# Nanobody variants against a bacterial DUF3820 protein

The target is a small bacterial protein of the DUF3820 family. Its binding site is a mostly helical surface that mixes hydrophobic, polar and charged side chains and includes a loop near the N-terminus.

Target sequence: MLPDKQFLIDLAHTKMPYGKYKDRYLIDLPEYYVVWYHSKGFPKGKLGIMLEQVYELKLNGLEELIRNIKKQYPKKSIKKSFEN

Starting nanobody: EVQLVESGGGVVQPGGSLRLSCAASGFTVKYTNMYWYRQAAGIERELIASIIFVSLTSYVDSVKGRFTISRDNSENTMYLQMNSLRAEDTGLYYCTAFVYIPDSGGNLSFRDYWGQGTLVTVSS

Structure prediction before any mutation:
Amino acid sequence: MLPDKQFLIDLAHTKMPYGKYKDRYLIDLPEYYVVWYHSKGFPKGKLGIMLEQVYELKLNGLEELIRNIKKQYPKKSIKKSFEN
Amino acid sequence: EVQLVESGGGVVQPGGSLRLSCAASGFTVKYTNMYWYRQAAGIERELIASIIFVSLTSYVDSVKGRFTISRDNSENTMYLQMNSLRAEDTGLYYCTAFVYIPDSGGNLSFRDYWGQGTLVTVSS
């Protein structure tokens, strides 16, 4: 799946579906946890692409962009493609 | 004030190469989520390549290994290098960006911008 503009909105509203930080928004995951995923390999699919973006955003100090997207675009913009 | 201007389209034989340019003004391409779409006659526009934030590039399967998206931050320009072109690559190519800028009220928001398109014709 190619990341489109909706991908960024989906990222802003996505919560970690499992693991130590289940239900925490992806952008709010601790940096060390996302760095660990980077070193071991991101999950397959949309979640992995989103986590890779969270990694890049944290490294570059750009997390506020995602928080602003969340504020500007409410939840009903989230697509269901994540579950497949 | 935001503008995206595509260039580099033209007529090329199958197997040939073209490089499309998307010159940006009114924002910086560095860290901006940018995309290439194409539209063949009678078909809906298709997202074919994306470059997300710092370095995440992705491609639709039909162009993987043949097309490369990139940015030159010093020229404030995004590129699409197209190699091994095929007849089915013929179409109007658009660059787009999801830009974080002030609106008419001075509030920062994300907005969609599109270029005018550049025509690529692959014919024998």

All structures and outcomes here are computer predictions of binding, not measurements. Numbering is sequential along each chain, without an antibody scheme. Each trial makes replacements in the baseline, the best binder so far, and is compared with it.

## 1. Positions 52 and 108

With leucine in place of Ile52 in CDR2 and asparagine in place of Leu108 in CDR3, the design ranks far better. Residue 52 keeps target Pro3 and trades Gln53 for Phe7. Nearby, binder Ser50 gains a hydrogen bond to the target's Pro3 backbone, Ser55 gains one to target Glu56, and Leu56 reaches target Glu52. Binder Phe110 loses its backbone bond to target Tyr73.

Residue 108 has no lasting contact in either form, so a better-seated CDR2 is a plausible cause, though neither replacement is tested alone. Both enter the baseline.

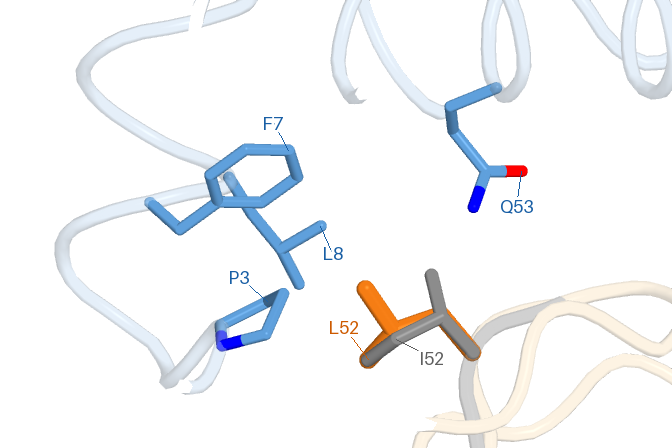
Leucine (orange) in place of Ile52 (gray), with target Pro3, Phe7, Leu8 and Gln53 (blue). In every panel, a dashed line is a polar contact in that particular model; some don't hold up in repeat predictions, and the text doesn't count them.

## 2. Position 55

Glycine in place of Ser55 in CDR2 sends computed binding sharply down. The hydrogen bond to target Glu56 disappears. Despite some new contacts elsewhere, binder Asn33 and Phe53 leave target Leu8, and Phe53 also leaves target Leu65. The serine hydroxyl suits a carboxylate partner and may steady a loop that glycine loosens. Ser55 stays.

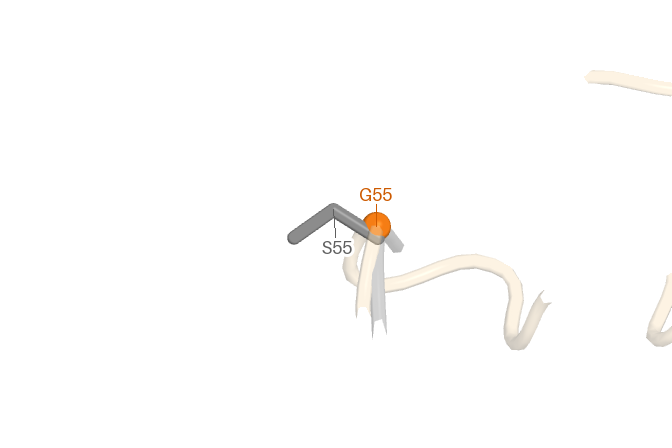
Glycine in place of Ser55, with the old binder laid onto the new pose and no target residue near enough to draw.

## 3. Position 58

Tryptophan in place of Ser58 in CDR2 ranks about the same. Serine touches target Pro3, while tryptophan also covers Leu2 and hydrogen-bonds to the Met1 backbone. The added contacts bring no clear benefit, perhaps because a chain end is too mobile to reward them. The baseline is unchanged.

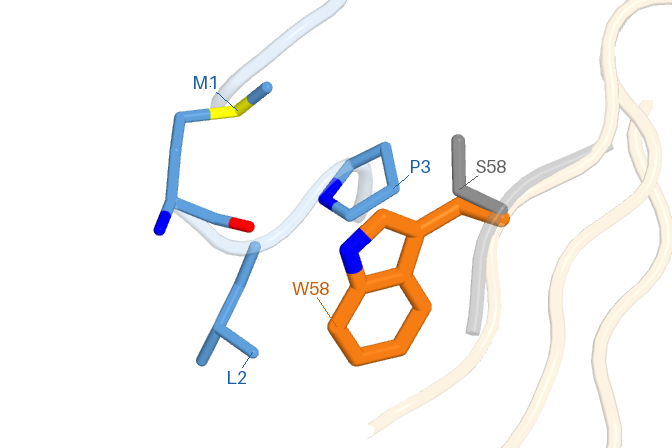
Tryptophan in place of Ser58, beside target Met1, Leu2 and Pro3.

## 4. Position 53

Histidine in place of Phe53 in CDR2 is expected to make a weaker binder. Phenylalanine sits in a largely hydrophobic patch of target Leu8, Gln53, Leu57, Leu65 and Ile66. Histidine keeps Leu57 but shifts toward Glu56, Asn60 and Leu62, and binder Ser55 loses its hydrogen bond. The more polar ring probably suits the patch less well, and Phe53 remains.

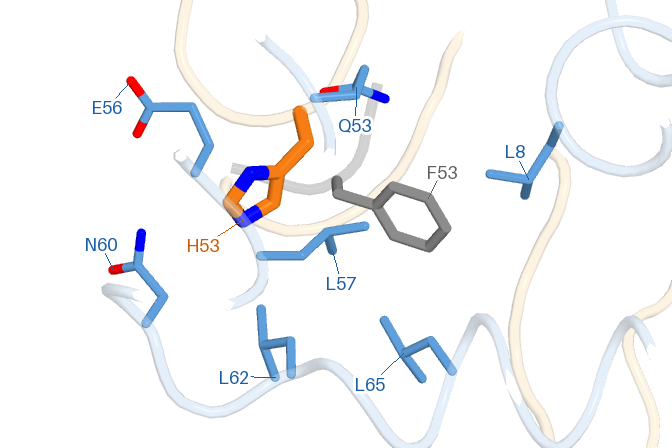
Histidine in place of Phe53, among target residues including Leu8, Glu56, Leu57 and Leu65.

## 5. Positions 53 and 55

Histidine in place of Phe53, together with phenylalanine in place of Ser55, ranks far worse. No reliable pose emerges, so the new contacts are unknown. The pair removes both the ring in the hydrophobic patch and the hydroxyl serving target Glu56, and these losses may compound. Neither is kept.

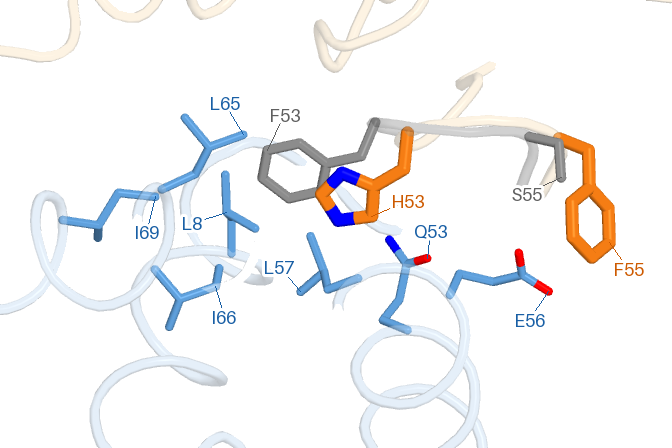
Histidine in place of Phe53 and phenylalanine in place of Ser55, near target Leu8, Glu56, Leu57 and Leu65.

## 6. Positions 53 and 98

With methionine in place of Phe53 and tyrosine in place of Phe98 in CDR3, computed binding falls steeply. In the baseline, Phe98 lies against target Lys5, Leu8, Ile69 and Tyr73; the variant cannot be placed with confidence. Flexible methionine may fill the patch poorly, or tyrosine may bury an unpaired hydroxyl. Both phenylalanines stay.

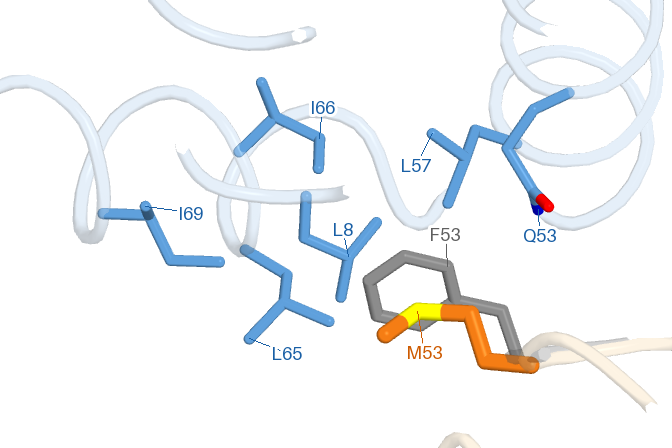
Methionine in place of Phe53, with target Leu8, Gln53, Leu57, Leu65, Ile66 and Ile69.

## 7. Position 54

Lysine in place of Val54 in CDR2 ranks far worse. Valine rests against target Glu56 and Asn60. Although the nearby acid looks like a partner for lysine, the variant has no dependable pose. A long, charged side chain may not fit where compact valine does, and the baseline holds.

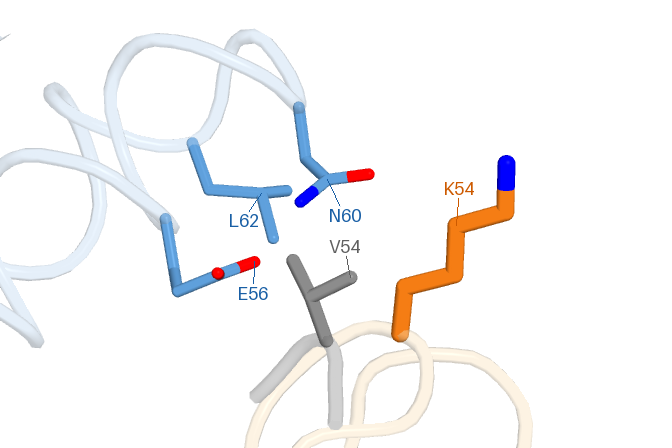
Lysine in place of Val54, near target Glu56, Asn60 and Leu62.

## 8. Positions 100 and 112

A variant with tryptophan in place of Tyr100 and asparagine in place of Asp112, both in CDR3, is expected to be a much weaker binder. Tyr100 lies on target Leu65 and hydrogen-bonds to Asn68, while binder Asp112 forms a salt bridge with target Lys5. The replacements remove the hydroxyl and the charge. The pose becomes uncertain, either change could be responsible, and both are dropped.

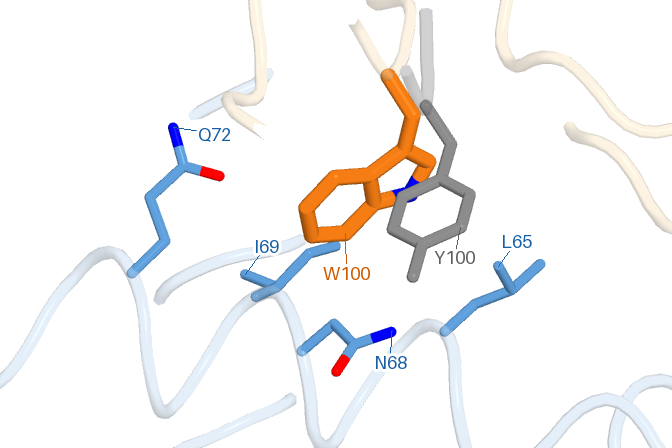
Tryptophan in place of Tyr100, laid onto the earlier pose beside target Leu65, Asn68, Ile69 and Gln72.

## 9. Positions 98 and 110

Proline in place of Phe98 and methionine in place of Phe110 take computed binding far down. In CDR3, Phe110 normally covers target Leu65 and Ile69, sharing the latter with Phe98. No trustworthy pose is found. Losing both rings probably weakens hydrophobic packing, and proline may also distort the backbone. Neither carries forward.

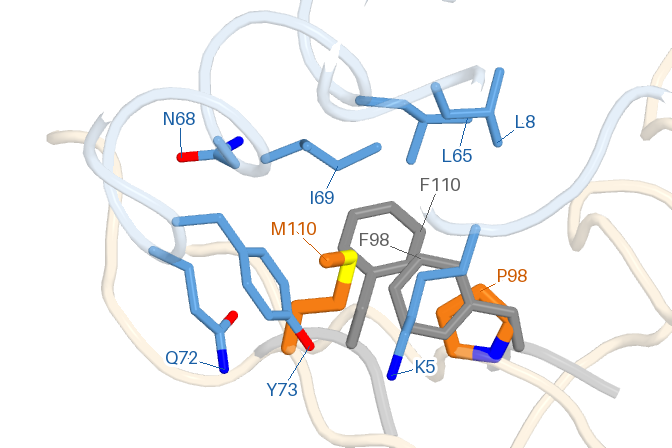
Proline in place of Phe98 and methionine in place of Phe110, near target Leu8, Leu65, Ile69 and Tyr73.

## 10. Position 109

Valine in place of Ser109 in CDR3 ranks better. Serine only grazes target Gln72, whereas valine settles against it, plausibly meeting the glutamine's methylene groups. Binder Ser55 adds a backbone hydrogen bond to target Glu56, while Ser50 loses its bond to target Pro3. Val109 joins the baseline.

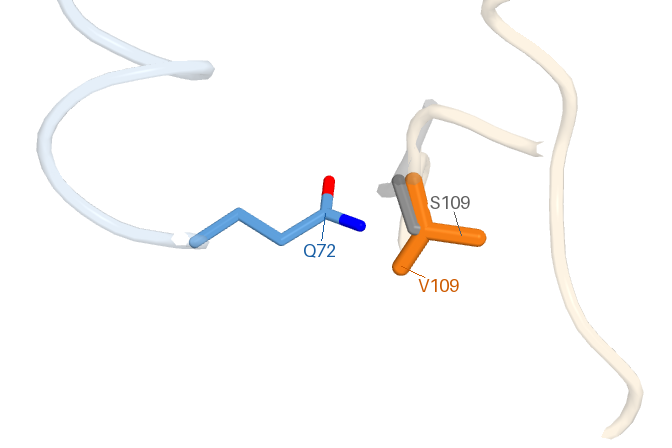
Valine in place of Ser109, beside target Gln72.

## 11. Positions 52 and 55

With phenylalanine in place of Leu52 and glycine in place of Ser55, the design ranks far worse. Residue 52 moves from target Pro3 and Phe7 to Leu8 and Gln53, and binder Phe53 loses target Gln53. Glycine gives up the hydrogen bonds to target Glu56. Since glycine alone is costly in trial 2, the phenylalanine's share is unclear. Both are dropped.

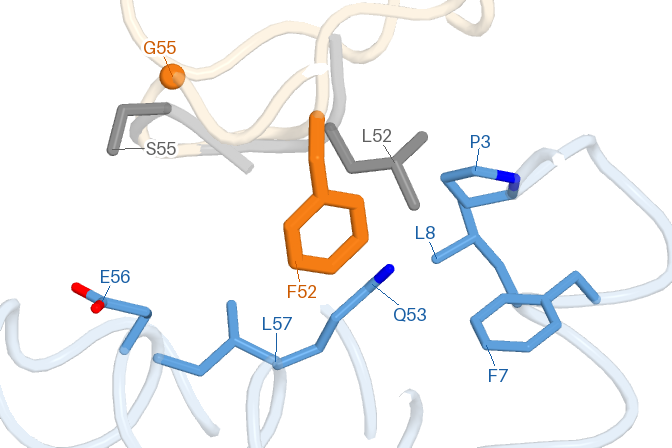
Phenylalanine in place of Leu52 and glycine in place of Ser55, near target Pro3, Phe7, Leu8, Gln53 and Glu56.

## 12. Position 55

Glycine in place of Ser55, alone on the current baseline, again lowers computed binding greatly. The side-chain and backbone bonds to target Glu56 vanish, binder Phe53 loses target Gln53 and Ile66, and binder Asn33 loses target Leu8. This supports the idea that serine helps position its neighbours, and it stays.

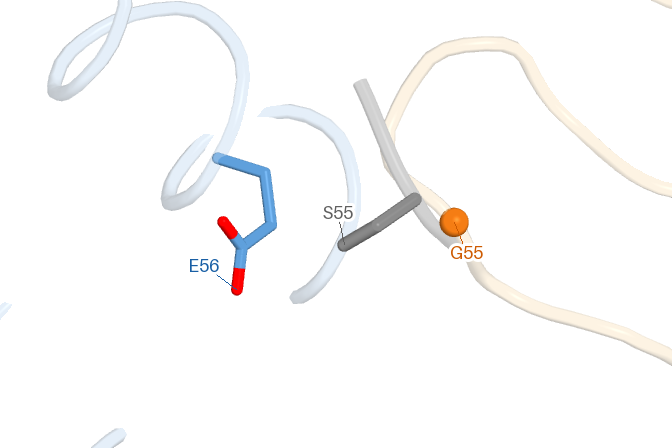
Glycine in place of Ser55, beside target Glu56.

## 13. Position 56

Lysine in place of Leu56 in CDR2 leaves computed binding about level. Leucine touches target Glu52 and Gln53 and bonds through its backbone to Glu56. Lysine instead meets target Ile49 and forms a salt bridge with Glu52. Binder Phe53 meanwhile loses target Leu8 and Leu65, which may offset the charge pair. Leu56 remains.

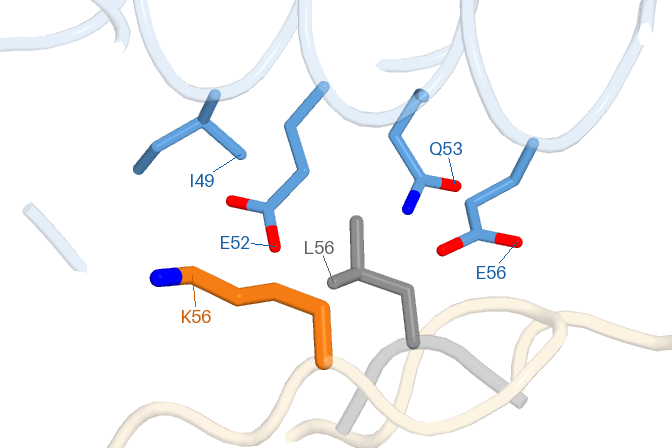
Lysine in place of Leu56, with target Ile49, Glu52, Gln53 and Glu56.

## 14. Position 33

Proline in place of Asn33 in CDR1 is expected to give a stronger binder. Both residues touch target Leu8, but proline's nonpolar ring probably suits leucine better and may stiffen the loop. Binder Ser50 regains its bond to target Pro3, Leu52 adds target Gln53, and Phe53 adds target Ile69. Pro33 is carried forward.

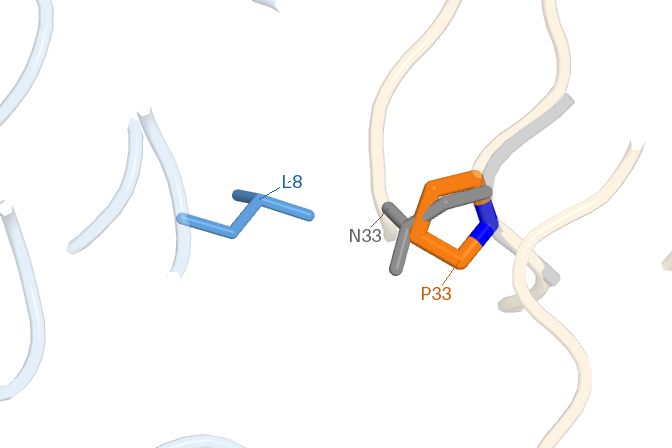
Proline in place of Asn33, beside target Leu8.

## 15. Position 50

Histidine in place of Ser50 in CDR2 ranks worse. The hydrogen bond to the target's Pro3 backbone goes, and histidine finds no stable partner. Binder Leu47 loses target Leu2 and Asp4, and Leu52 loses target Pro3, suggesting that the ring disturbs the fit against the N-terminal loop. Ser50 stays.

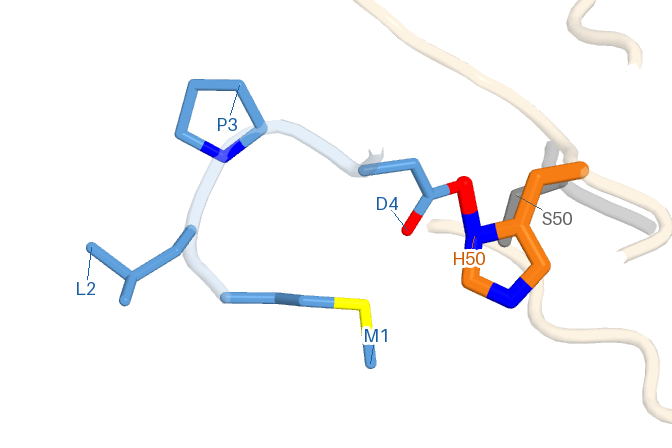
Histidine in place of Ser50, near target Met1, Leu2, Pro3 and Asp4.

## 16. Position 50

With leucine in place of Ser50, the ranking barely moves. Leucine exchanges the hydrogen bond for packing against target Leu2 and Pro3. Binder Leu56 gains target Ile49, while Phe53 loses target Gln53. Nonpolar contact seems to compensate for the bond in a way histidine cannot. The baseline is unchanged.

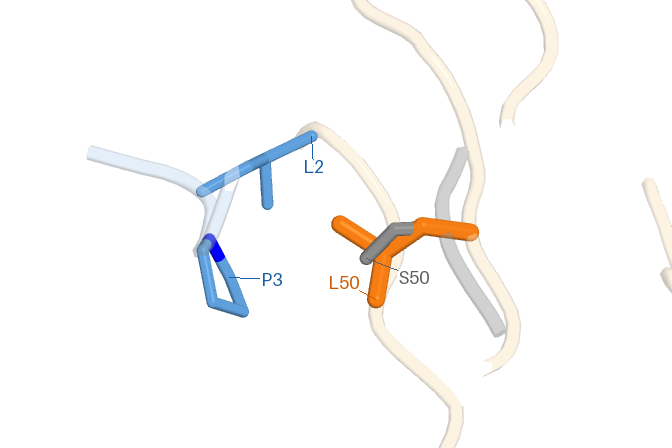
Leucine in place of Ser50, beside target Leu2 and Pro3.

## The resulting design

The best design is that of trial 14, carrying Pro33, Leu52, Asn108 and Val109. It ranks far better than the start, and its interface is predicted with confidence.

Final sequence: EVQLVESGGGVVQPGGSLRLSCAASGFTVKYTPMYWYRQAAGIERELIASILFVSLTSYVDSVKGRFTISRDNSENTMYLQMNSLRAEDTGLYYCTAFVYIPDSGGNNVFRDYWGQGTLVTVSS

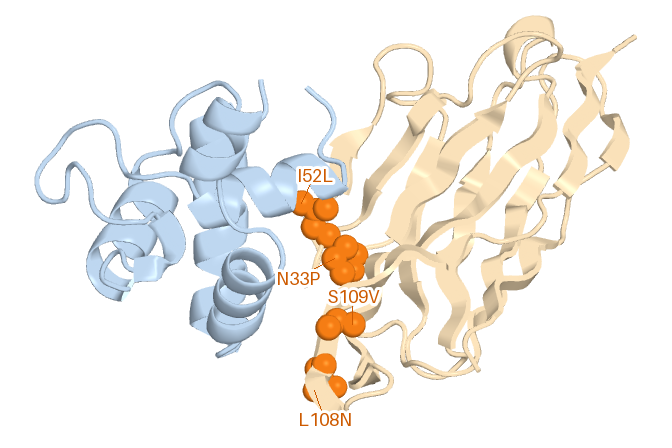
The whole complex, with the target pale blue, the binder pale orange and side chains that differ from the start as orange spheres.

## What this target wants from a binder

The predictions favor aromatic side chains over the target's hydrophobic patch around Leu8, Leu57, Leu65 and Ile69. Binder Phe53 has the most direct support. Phe98, Phe110 and Tyr100 extend that cover, and Asp112 pairs with target Lys5, though these are tested only in paired replacements.

Beside the patch, the predictions favor binder Ser55 hydrogen-bonded to target Glu56, with compact Val54 next to it. Modest nonpolar side chains complete the fit: Pro33 on target Leu8, Val109 on target Gln72, and Leu52, introduced together with Asn108, on target Pro3 and Phe7.

The binder tolerates leucine at 50, lysine at 56 and tryptophan at 58, but their new contacts bring no clear predicted gain. The predictions argue against glycine at 55, lysine at 54, histidine at 50 or 53, and the paired replacements that remove the native aromatic side chains of CDR3.